The target is a small CPxCG-related zinc finger protein from Halobacteria, possibly only one domain of it, and the binder is a nanobody.

Target sequence: MGKDKEPNEGTLPCMVCGTFQSYLNTAHMGTHDPEQPQSVPEYRDWVAEHSKLERTNPAIDSNQLLKPQLWRENEHLFEGWRSWR
Starting nanobody, the first template: QVQLQESGGGLVQAGDSLRLSCAASGRTDSISYMGWFRQAPGKEREFVAGIRWRSGSTHYADFVKGRFTISRDNVKNTVYLQMNSLKPEDTAVYYCAAAVRWTRRLSAEYFDYWGQGTQVTVSS

Predicted starting complex, target first:
Amino acid sequence: MGKDKEPNEGTLPCMVCGTFQSYLNTAHMGTHDPEQPQSVPEYRDWVAEHSKLERTNPAIDSNQLLKPQLWRENEHLFEGWRSWR
Amino acid sequence: QVQLQESGGGLVQAGDSLRLSCAASGRTDSISYMGWFRQAPGKEREFVAGIRWRSGSTHYADFVKGRFTISRDNVKNTVYLQMNSLKPEDTAVYYCAAAVRWTRRLSAEYFDYWGQGTQVTVSS
Repeated sequence: MGKDKEPNEGTLPCMVCGTFQSYLNTAHMGTHDPEQPQSVPEYRDWVAEHSKLERTNPAIDSNQLLKPQLWRENEHLFEGWRSWR
Repeated sequence: QVQLQESGGGLVQAGDSLRLSCAASGRTDSISYMGWFRQAPGKEREFVAGIRWRSGSTHYADFVKGRFTISRDNVKNTVYLQMNSLKPEDTAVYYCAAAVRWTRRLSAEYFDYWGQGTQVTVSS
């Protein structure tokens, strides 16, 4: 759990910390600095704020945000995410 | 470059309600989070309630226990704190505050802009 994974089709980035994960979950969020999102609900709020998408957008409010296969379909919605940090 | 202007404070009796307002002006598109703090004499300023500007997610201090509700009017760039079932221990100066960066830690040092405060006094 503490080791970053390499970018590939089986991973997606956590947009908060920039590490690549097999999936995003509360255990991962708990590895963040205390002022950063610590849970999946907070992560969704954080992404909505920085992407300027509605919090209810399915790309944010569903498993689409957390799983690698769906990341590739939606990554255009989060263009520029590397600068949000 | 955000200005905050509070209103709605006053003197009330225990059990009464008050609604505080905080109007934001200036670079309001930079606001990430709006909140209310309070400070009673001899005490540190403490978080009361807050709302994430874009998502609408809300947070309340434990002492609120469902008595206060924070809301936002997107058109007026105004945040409200509806305070019901007021108690003498709610007596304090209430401050509106804004953060322009994401924060989940809601202590005063994470907020960038502050109003002047409005006095709320609750008599027995």

All structures and outcomes below are computed: they describe predicted shifts in binding, and nobody has measured them. Each chain is numbered sequentially from its first residue, not by an antibody scheme.

The first step is S57G, in CDR2. Predicted consequence of S57G: preserved binding. In the template, S57 hydrogen-bonds to the target's D45, on a helix; G57 has no side chain to do so and makes no steady contact. The binder's S32 also loses a hydrogen bond to the target's E49, while the backbones of R54 and S55 each gain one to that same residue. These gains may offset the losses. The template keeps S57.

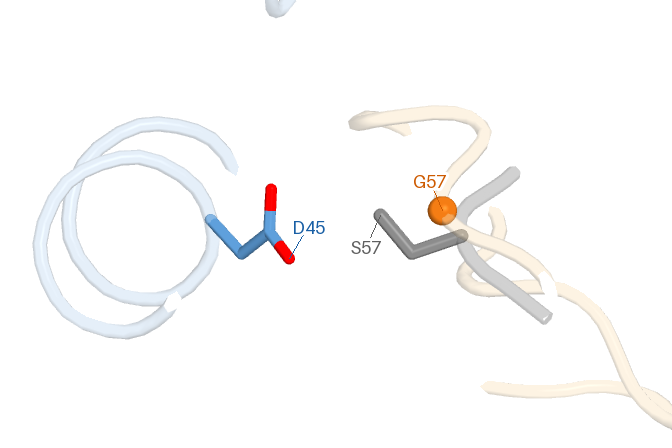
S57G in close-up, with the old side chain in gray, the new one in orange and the target's D45 in blue. Each close-up shows one of several predicted models, with close polar atoms joined by dashes; the text follows the consensus of the predictions, so the two can differ.

Next comes R54N, also in CDR2. The R54N variant's predicted affinity probably rises above the template's. R54 lies against the target's E49 and K52. N54 keeps both neighbors and adds hydrogen bonds to E49 from its side chain and its backbone. A likely reason is that asparagine offers E49 a polar partner without holding a positive charge near K52. Nearby, S55 gains backbone hydrogen bonds to E49 and R55 of the target, though S32 loses its bond to E49. N54 enters the template.

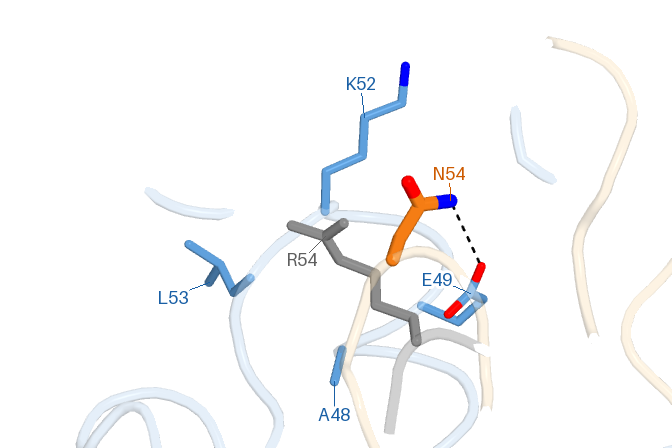
R54N in close-up, with the target's A48, E49, K52 and L53.

The next step moves to CDR3 with R105P. As a result of R105P, predicted affinity decreases. R105 forms a salt bridge with E35, in a loop of the target; P105 makes no steady contact. The binder's Y110 also loses its hydrogen bond to E35, while R104 picks up one to the backbone of the target's P34. The simplest inference is that an uncharged proline cannot replace arginine's attraction to E35. R105 stays.

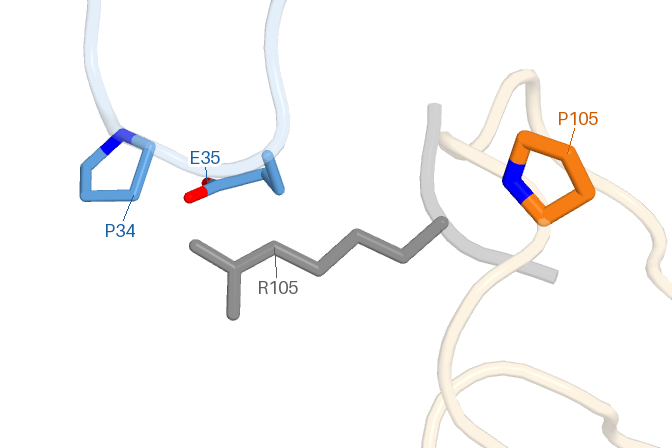
R105P in close-up, with the target's P34 and E35.

One residue earlier in the same loop, the step is R104P. Predicted binding by the R104P variant falls far short of the template's. R104 forms a salt bridge with the target's E42 and lies along E35 and Q38. With P104 the model finds no placement it can trust, so the new contacts cannot be read. Losing the positive charge beside E42 probably contributes, but proline can also reshape a loop, and this step cannot separate the two. R104 stays.

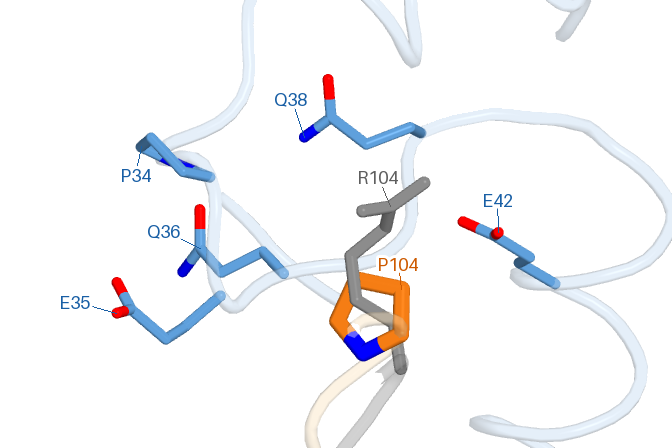
R104P in close-up, with the target's P34, E35, Q36, Q38 and E42.

W53K returns to CDR2. Predicted consequence of W53K: strengthened binding. Neither side chain does more than graze the target's E49, and the one recorded gain is that neighboring S55 now rests against E49. The contacts explain little of the improvement. Lysine's positive charge near an acidic residue may help, but that is only a suggestion. K53 joins N54 in the template.

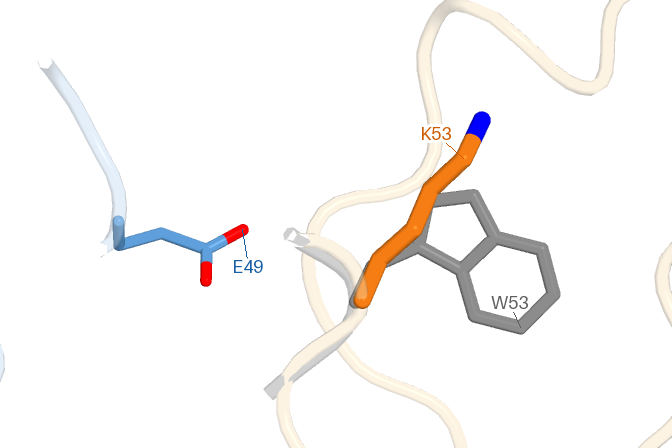
W53K in close-up, with the target's E49.

W102I tests the large aromatic residue in CDR3. The W102I variant's predicted affinity probably sinks far below the template's. W102 covers P37, W46, E49 and H50 of the target and hydrogen-bonds to D45. No reliable pose emerges for I102. Isoleucine is greasy but smaller, has no aromatic ring and cannot form a side-chain hydrogen bond, so it probably cannot fill the same role. W102 stays.

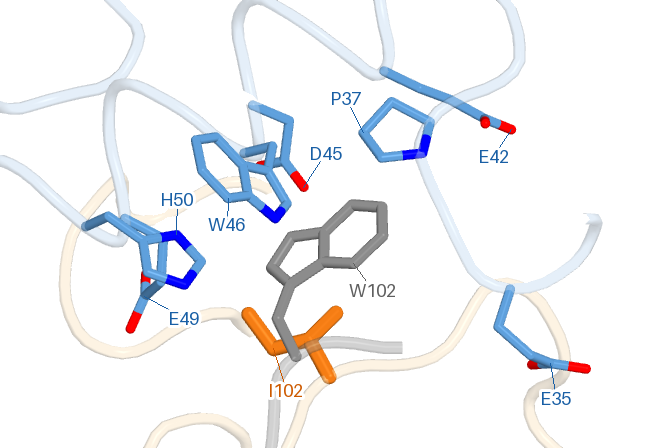
W102I laid onto the earlier design's pose, with the target's E35, P37, E42, D45, W46, E49 and H50.

The next step, N54R, puts the starting residue back at position 54, now beside K53. As a result of N54R, predicted affinity decreases sharply. N54 makes several hydrogen bonds to E49, through both side chain and backbone, and touches K52. The model gives no dependable pose for R54. Renewed positive charge near the target's K52 is a plausible cost, although the starting design carried the same arginine, and the contacts do not explain why the drop is so large here. N54 stays.

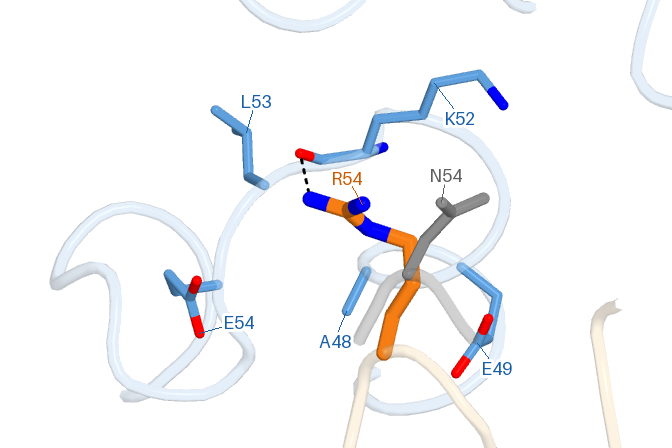
N54R in close-up, with the target's A48, E49, K52, L53 and E54.

W102S tries a small polar side chain in place of the CDR3 tryptophan. Predicted binding by the W102S variant trails the template's by a wide margin. The same contacts are at stake: P37, W46, E49 and H50, plus the hydrogen bond to D45. S102 has no trustworthy pose. Serine is polar but far too small to cover what tryptophan covers, which probably accounts for much of the loss. W102 stays.

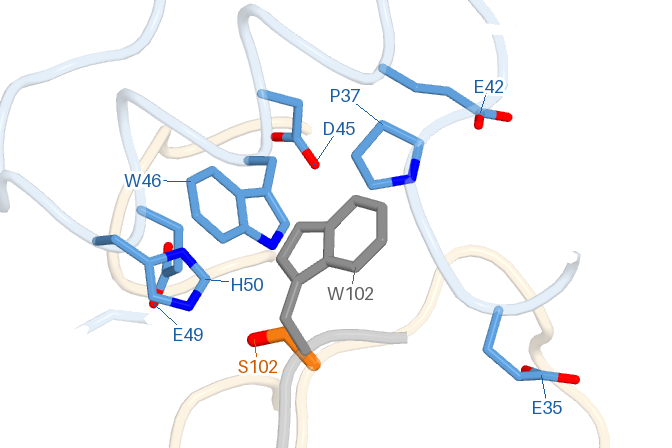
W102S laid onto the earlier design's pose, with the target's E35, P37, E42, D45, W46, E49 and H50.

In CDR1, the step is S32D. Predicted consequence of S32D: greatly weakened binding. S32 only brushes the target's E49 in this template, so little direct contact is at risk. D32, however, brings a negative charge toward a negatively charged residue, and repulsion is the likely problem. The model does not settle on a pose, so this cannot be checked in the contacts. S32 stays.

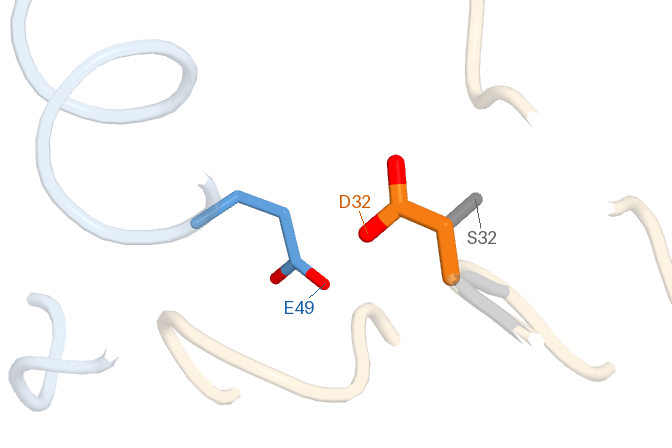
S32D laid onto the earlier design's pose, with the target's E49.

Y110F, late in CDR3, removes a single hydroxyl group. The Y110F variant's predicted affinity probably stays level with the template's. Y110 has only marginal contact with the target's E35 here, and F110 lies more closely against it. Since the hydroxyl makes no recorded hydrogen bond in this template, losing it probably costs little. The template keeps Y110.

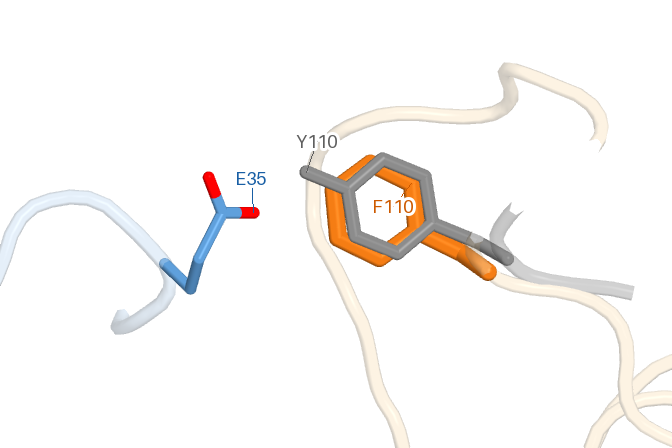
Y110F in close-up, with the target's E35.

N54I places a greasy side chain at position 54. As a result of N54I, predicted affinity decreases. I54 still touches E49 and K52 of the target, and its backbone still hydrogen-bonds to E49, but both side-chain hydrogen bonds made by N54 are gone. S55 also loses its contact with E49. Isoleucine has no polar group to offer this charged surface, which probably explains the loss. N54 stays.

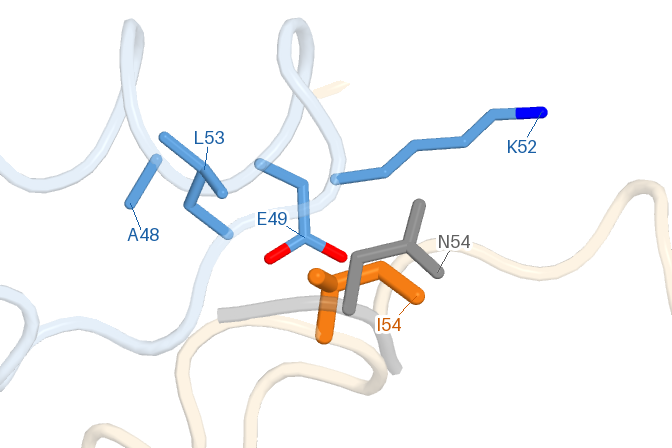
N54I in close-up, with the target's A48, E49, K52 and L53.

S32H revisits CDR1. Predicted binding by the S32H variant surpasses the template's. Where S32 merely brushes the target's E49, H32 rests against it and hydrogen-bonds to it. Histidine is larger than serine, polar and able to carry a positive charge, so it is plausibly a better match for an acidic neighbor. H32 enters the template alongside N54 and K53.

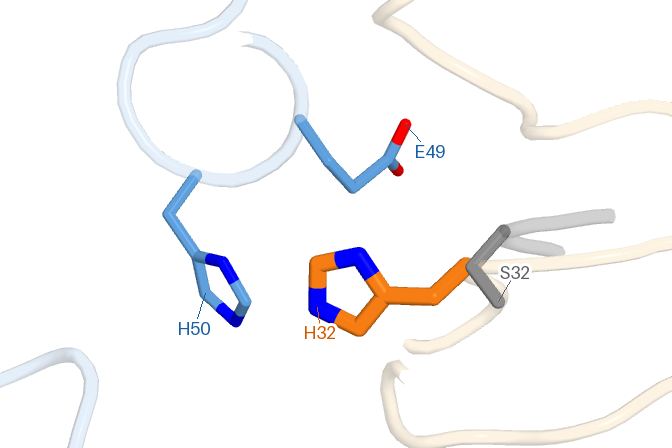
S32H in close-up, with the target's E49 and H50.

R52L, in CDR2, exchanges a charged side chain for a greasy one. Predicted consequence of R52L: greatly weakened binding. R52 forms a salt bridge with the target's D45. L52 lies against D45 and E49 but cannot pair with their charges, probably the main loss. S55 also gives up its contact with E49, and W102 its hydrogen bond to D45. R52 stays.

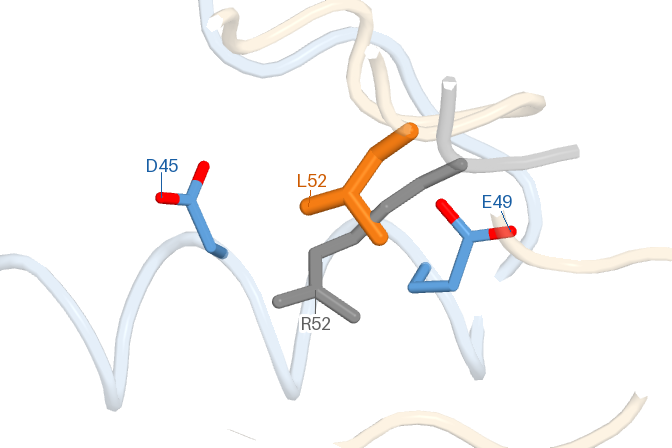
R52L in close-up, with the target's D45 and E49.

Y33A trims a large CDR1 side chain. The Y33A variant's predicted affinity probably rises above the template's. Neither Y33 nor A33 makes steady contact with the target, so nothing at the position itself explains the gain. The changes appear in CDR3: T103 comes to rest against the target's E35, and the backbone of R104 gains hydrogen bonds to that residue. An indirect effect is possible, but the contacts do not show how it would arise. A33 joins the template.

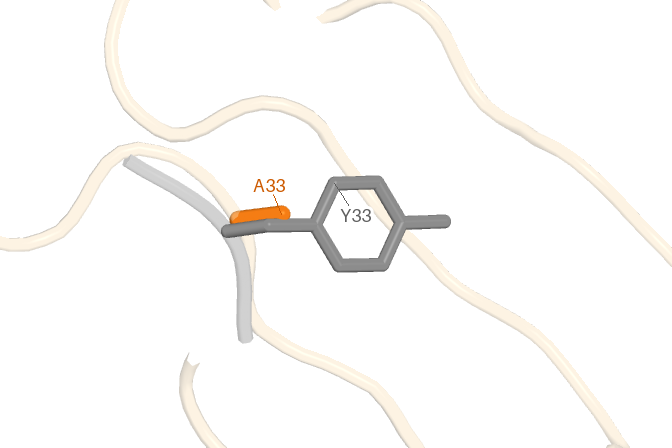
Y33A in close-up, with no target residue near enough to be drawn.

R52M tries a longer, flexible, uncharged side chain at position 52. As a result of R52M, predicted affinity decreases sharply. The salt bridge to the target's D45 disappears, and M52 only grazes D45 and E49. In CDR3, W102 loses contact with Q36, T103 loses E35, and R104 loses a backbone-to-backbone hydrogen bond with E35. As with leucine, the missing positive charge is the likeliest cause. R52 stays.

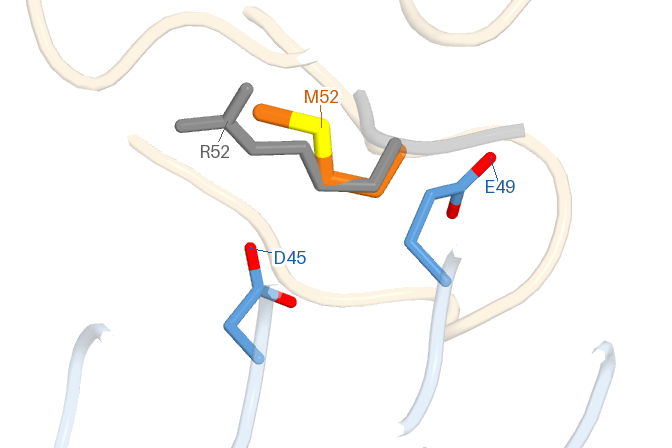
R52M in close-up, with the target's D45 and E49.

H32Y keeps an aromatic ring at position 32. Predicted binding by the H32Y variant falls far below the template's. Y32 touches E49 and H50 of the target but loses H32's hydrogen bond to E49. Elsewhere, S55 no longer touches E49, W102 no longer touches E42, and the framework residue R72 loses its salt bridge with E54. Tyrosine cannot offer E49 a positive charge as histidine can, which may matter here. H32 stays.

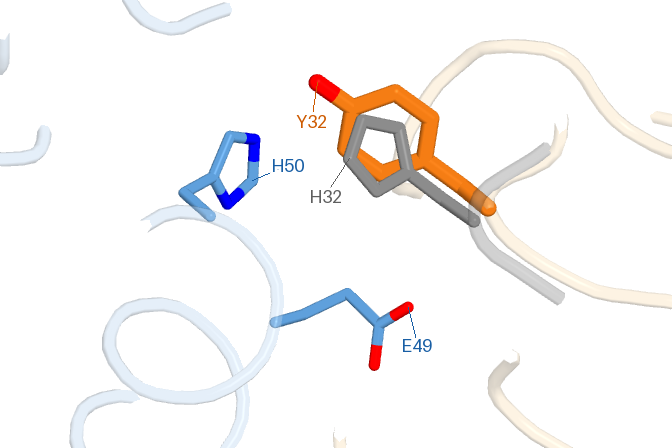
H32Y in close-up, with the target's E49 and H50.

S55E, in CDR2, replaces a small neutral residue with a larger acidic one. Predicted consequence of S55E: greatly weakened binding. S55 hydrogen-bonds to the target's D45 and nestles against A48, E49 and R55. E55 keeps those neighbors but sets its negative charge close to D45, so repulsion is the probable cause. The binder's R52 and R72 lose their salt bridges with D45 and E54, and S57 loses its bond to D45. S55 stays.

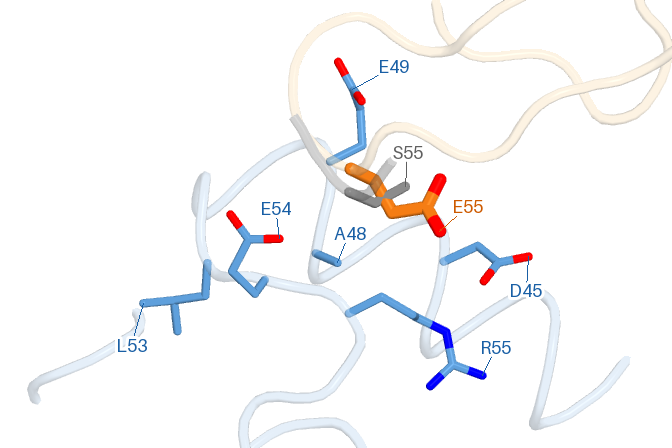
S55E in close-up, with the target's D45, A48, E49, L53, E54 and R55.

I31L makes a subtle change in CDR1. The I31L variant's predicted affinity probably stays level with the template's. Both side chains only skim the target's E49, and they are alike in size and greasiness, which fits the result. H32 gains contact with H50 and R104 with Q36, without a clear benefit. The template keeps I31.

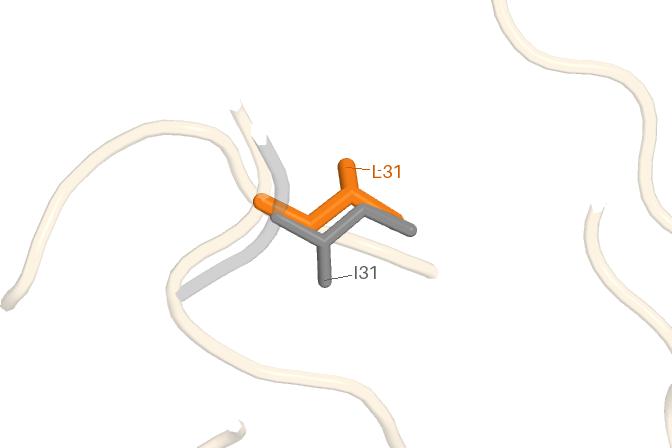
I31L in close-up, with no target residue near enough to be drawn.

The best design overall is therefore the template carrying S32H+Y33A+W53K+R54N, with a large predicted improvement over the starting nanobody.

Best design: QVQLQESGGGLVQAGDSLRLSCAASGRTDSIHAMGWFRQAPGKEREFVAGIRKNSGSTHYADFVKGRFTISRDNVKNTVYLQMNSLKPEDTAVYYCAAAVRWTRRLSAEYFDYWGQGTQVTVSS

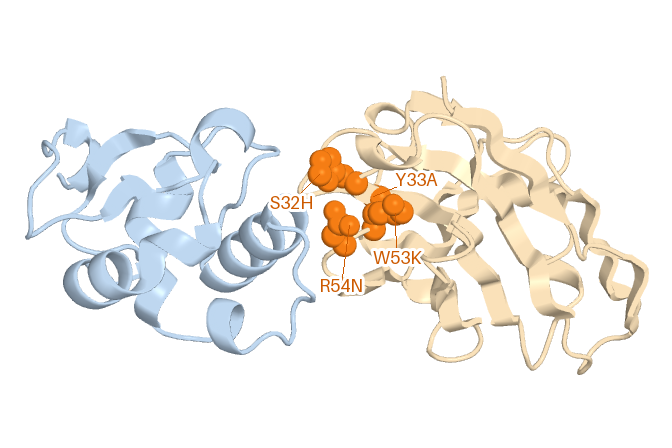
The whole complex, with the target in pale blue, the binder in pale orange and the side chains that differ from the start as orange spheres.

The predictions favor a binder that answers this target's acidic surface with well-placed positive and polar groups around one large aromatic anchor. Position 102 calls for tryptophan, which spans P37, W46 and H50 of the target and bonds to D45; neither a smaller greasy residue nor a small polar one substitutes. Position 52 needs arginine to pair with D45, since two uncharged side chains both fare far worse.

Arginines at 104 and 105 face E42 and E35 and are worth keeping. Only proline was tried at either, so lost charge cannot be separated from a disturbed loop. Position 54 suits asparagine, whose side chain hydrogen-bonds to E49; arginine and isoleucine both do worse. At 32, histidine is favored over serine, while aspartate and tyrosine are strongly disfavored. A small neutral serine fits at 55, where glutamate, the only alternative tried, is costly.

Lysine at 53 and alanine at 33 are also favored, but their contacts give little reason, so they are weaker guides to other designs. Positions 31, 57 and 110 tolerate the single changes tried. Above all, the predictions advise against placing acidic side chains near D45 and E49, or giving up the positive charge that meets D45.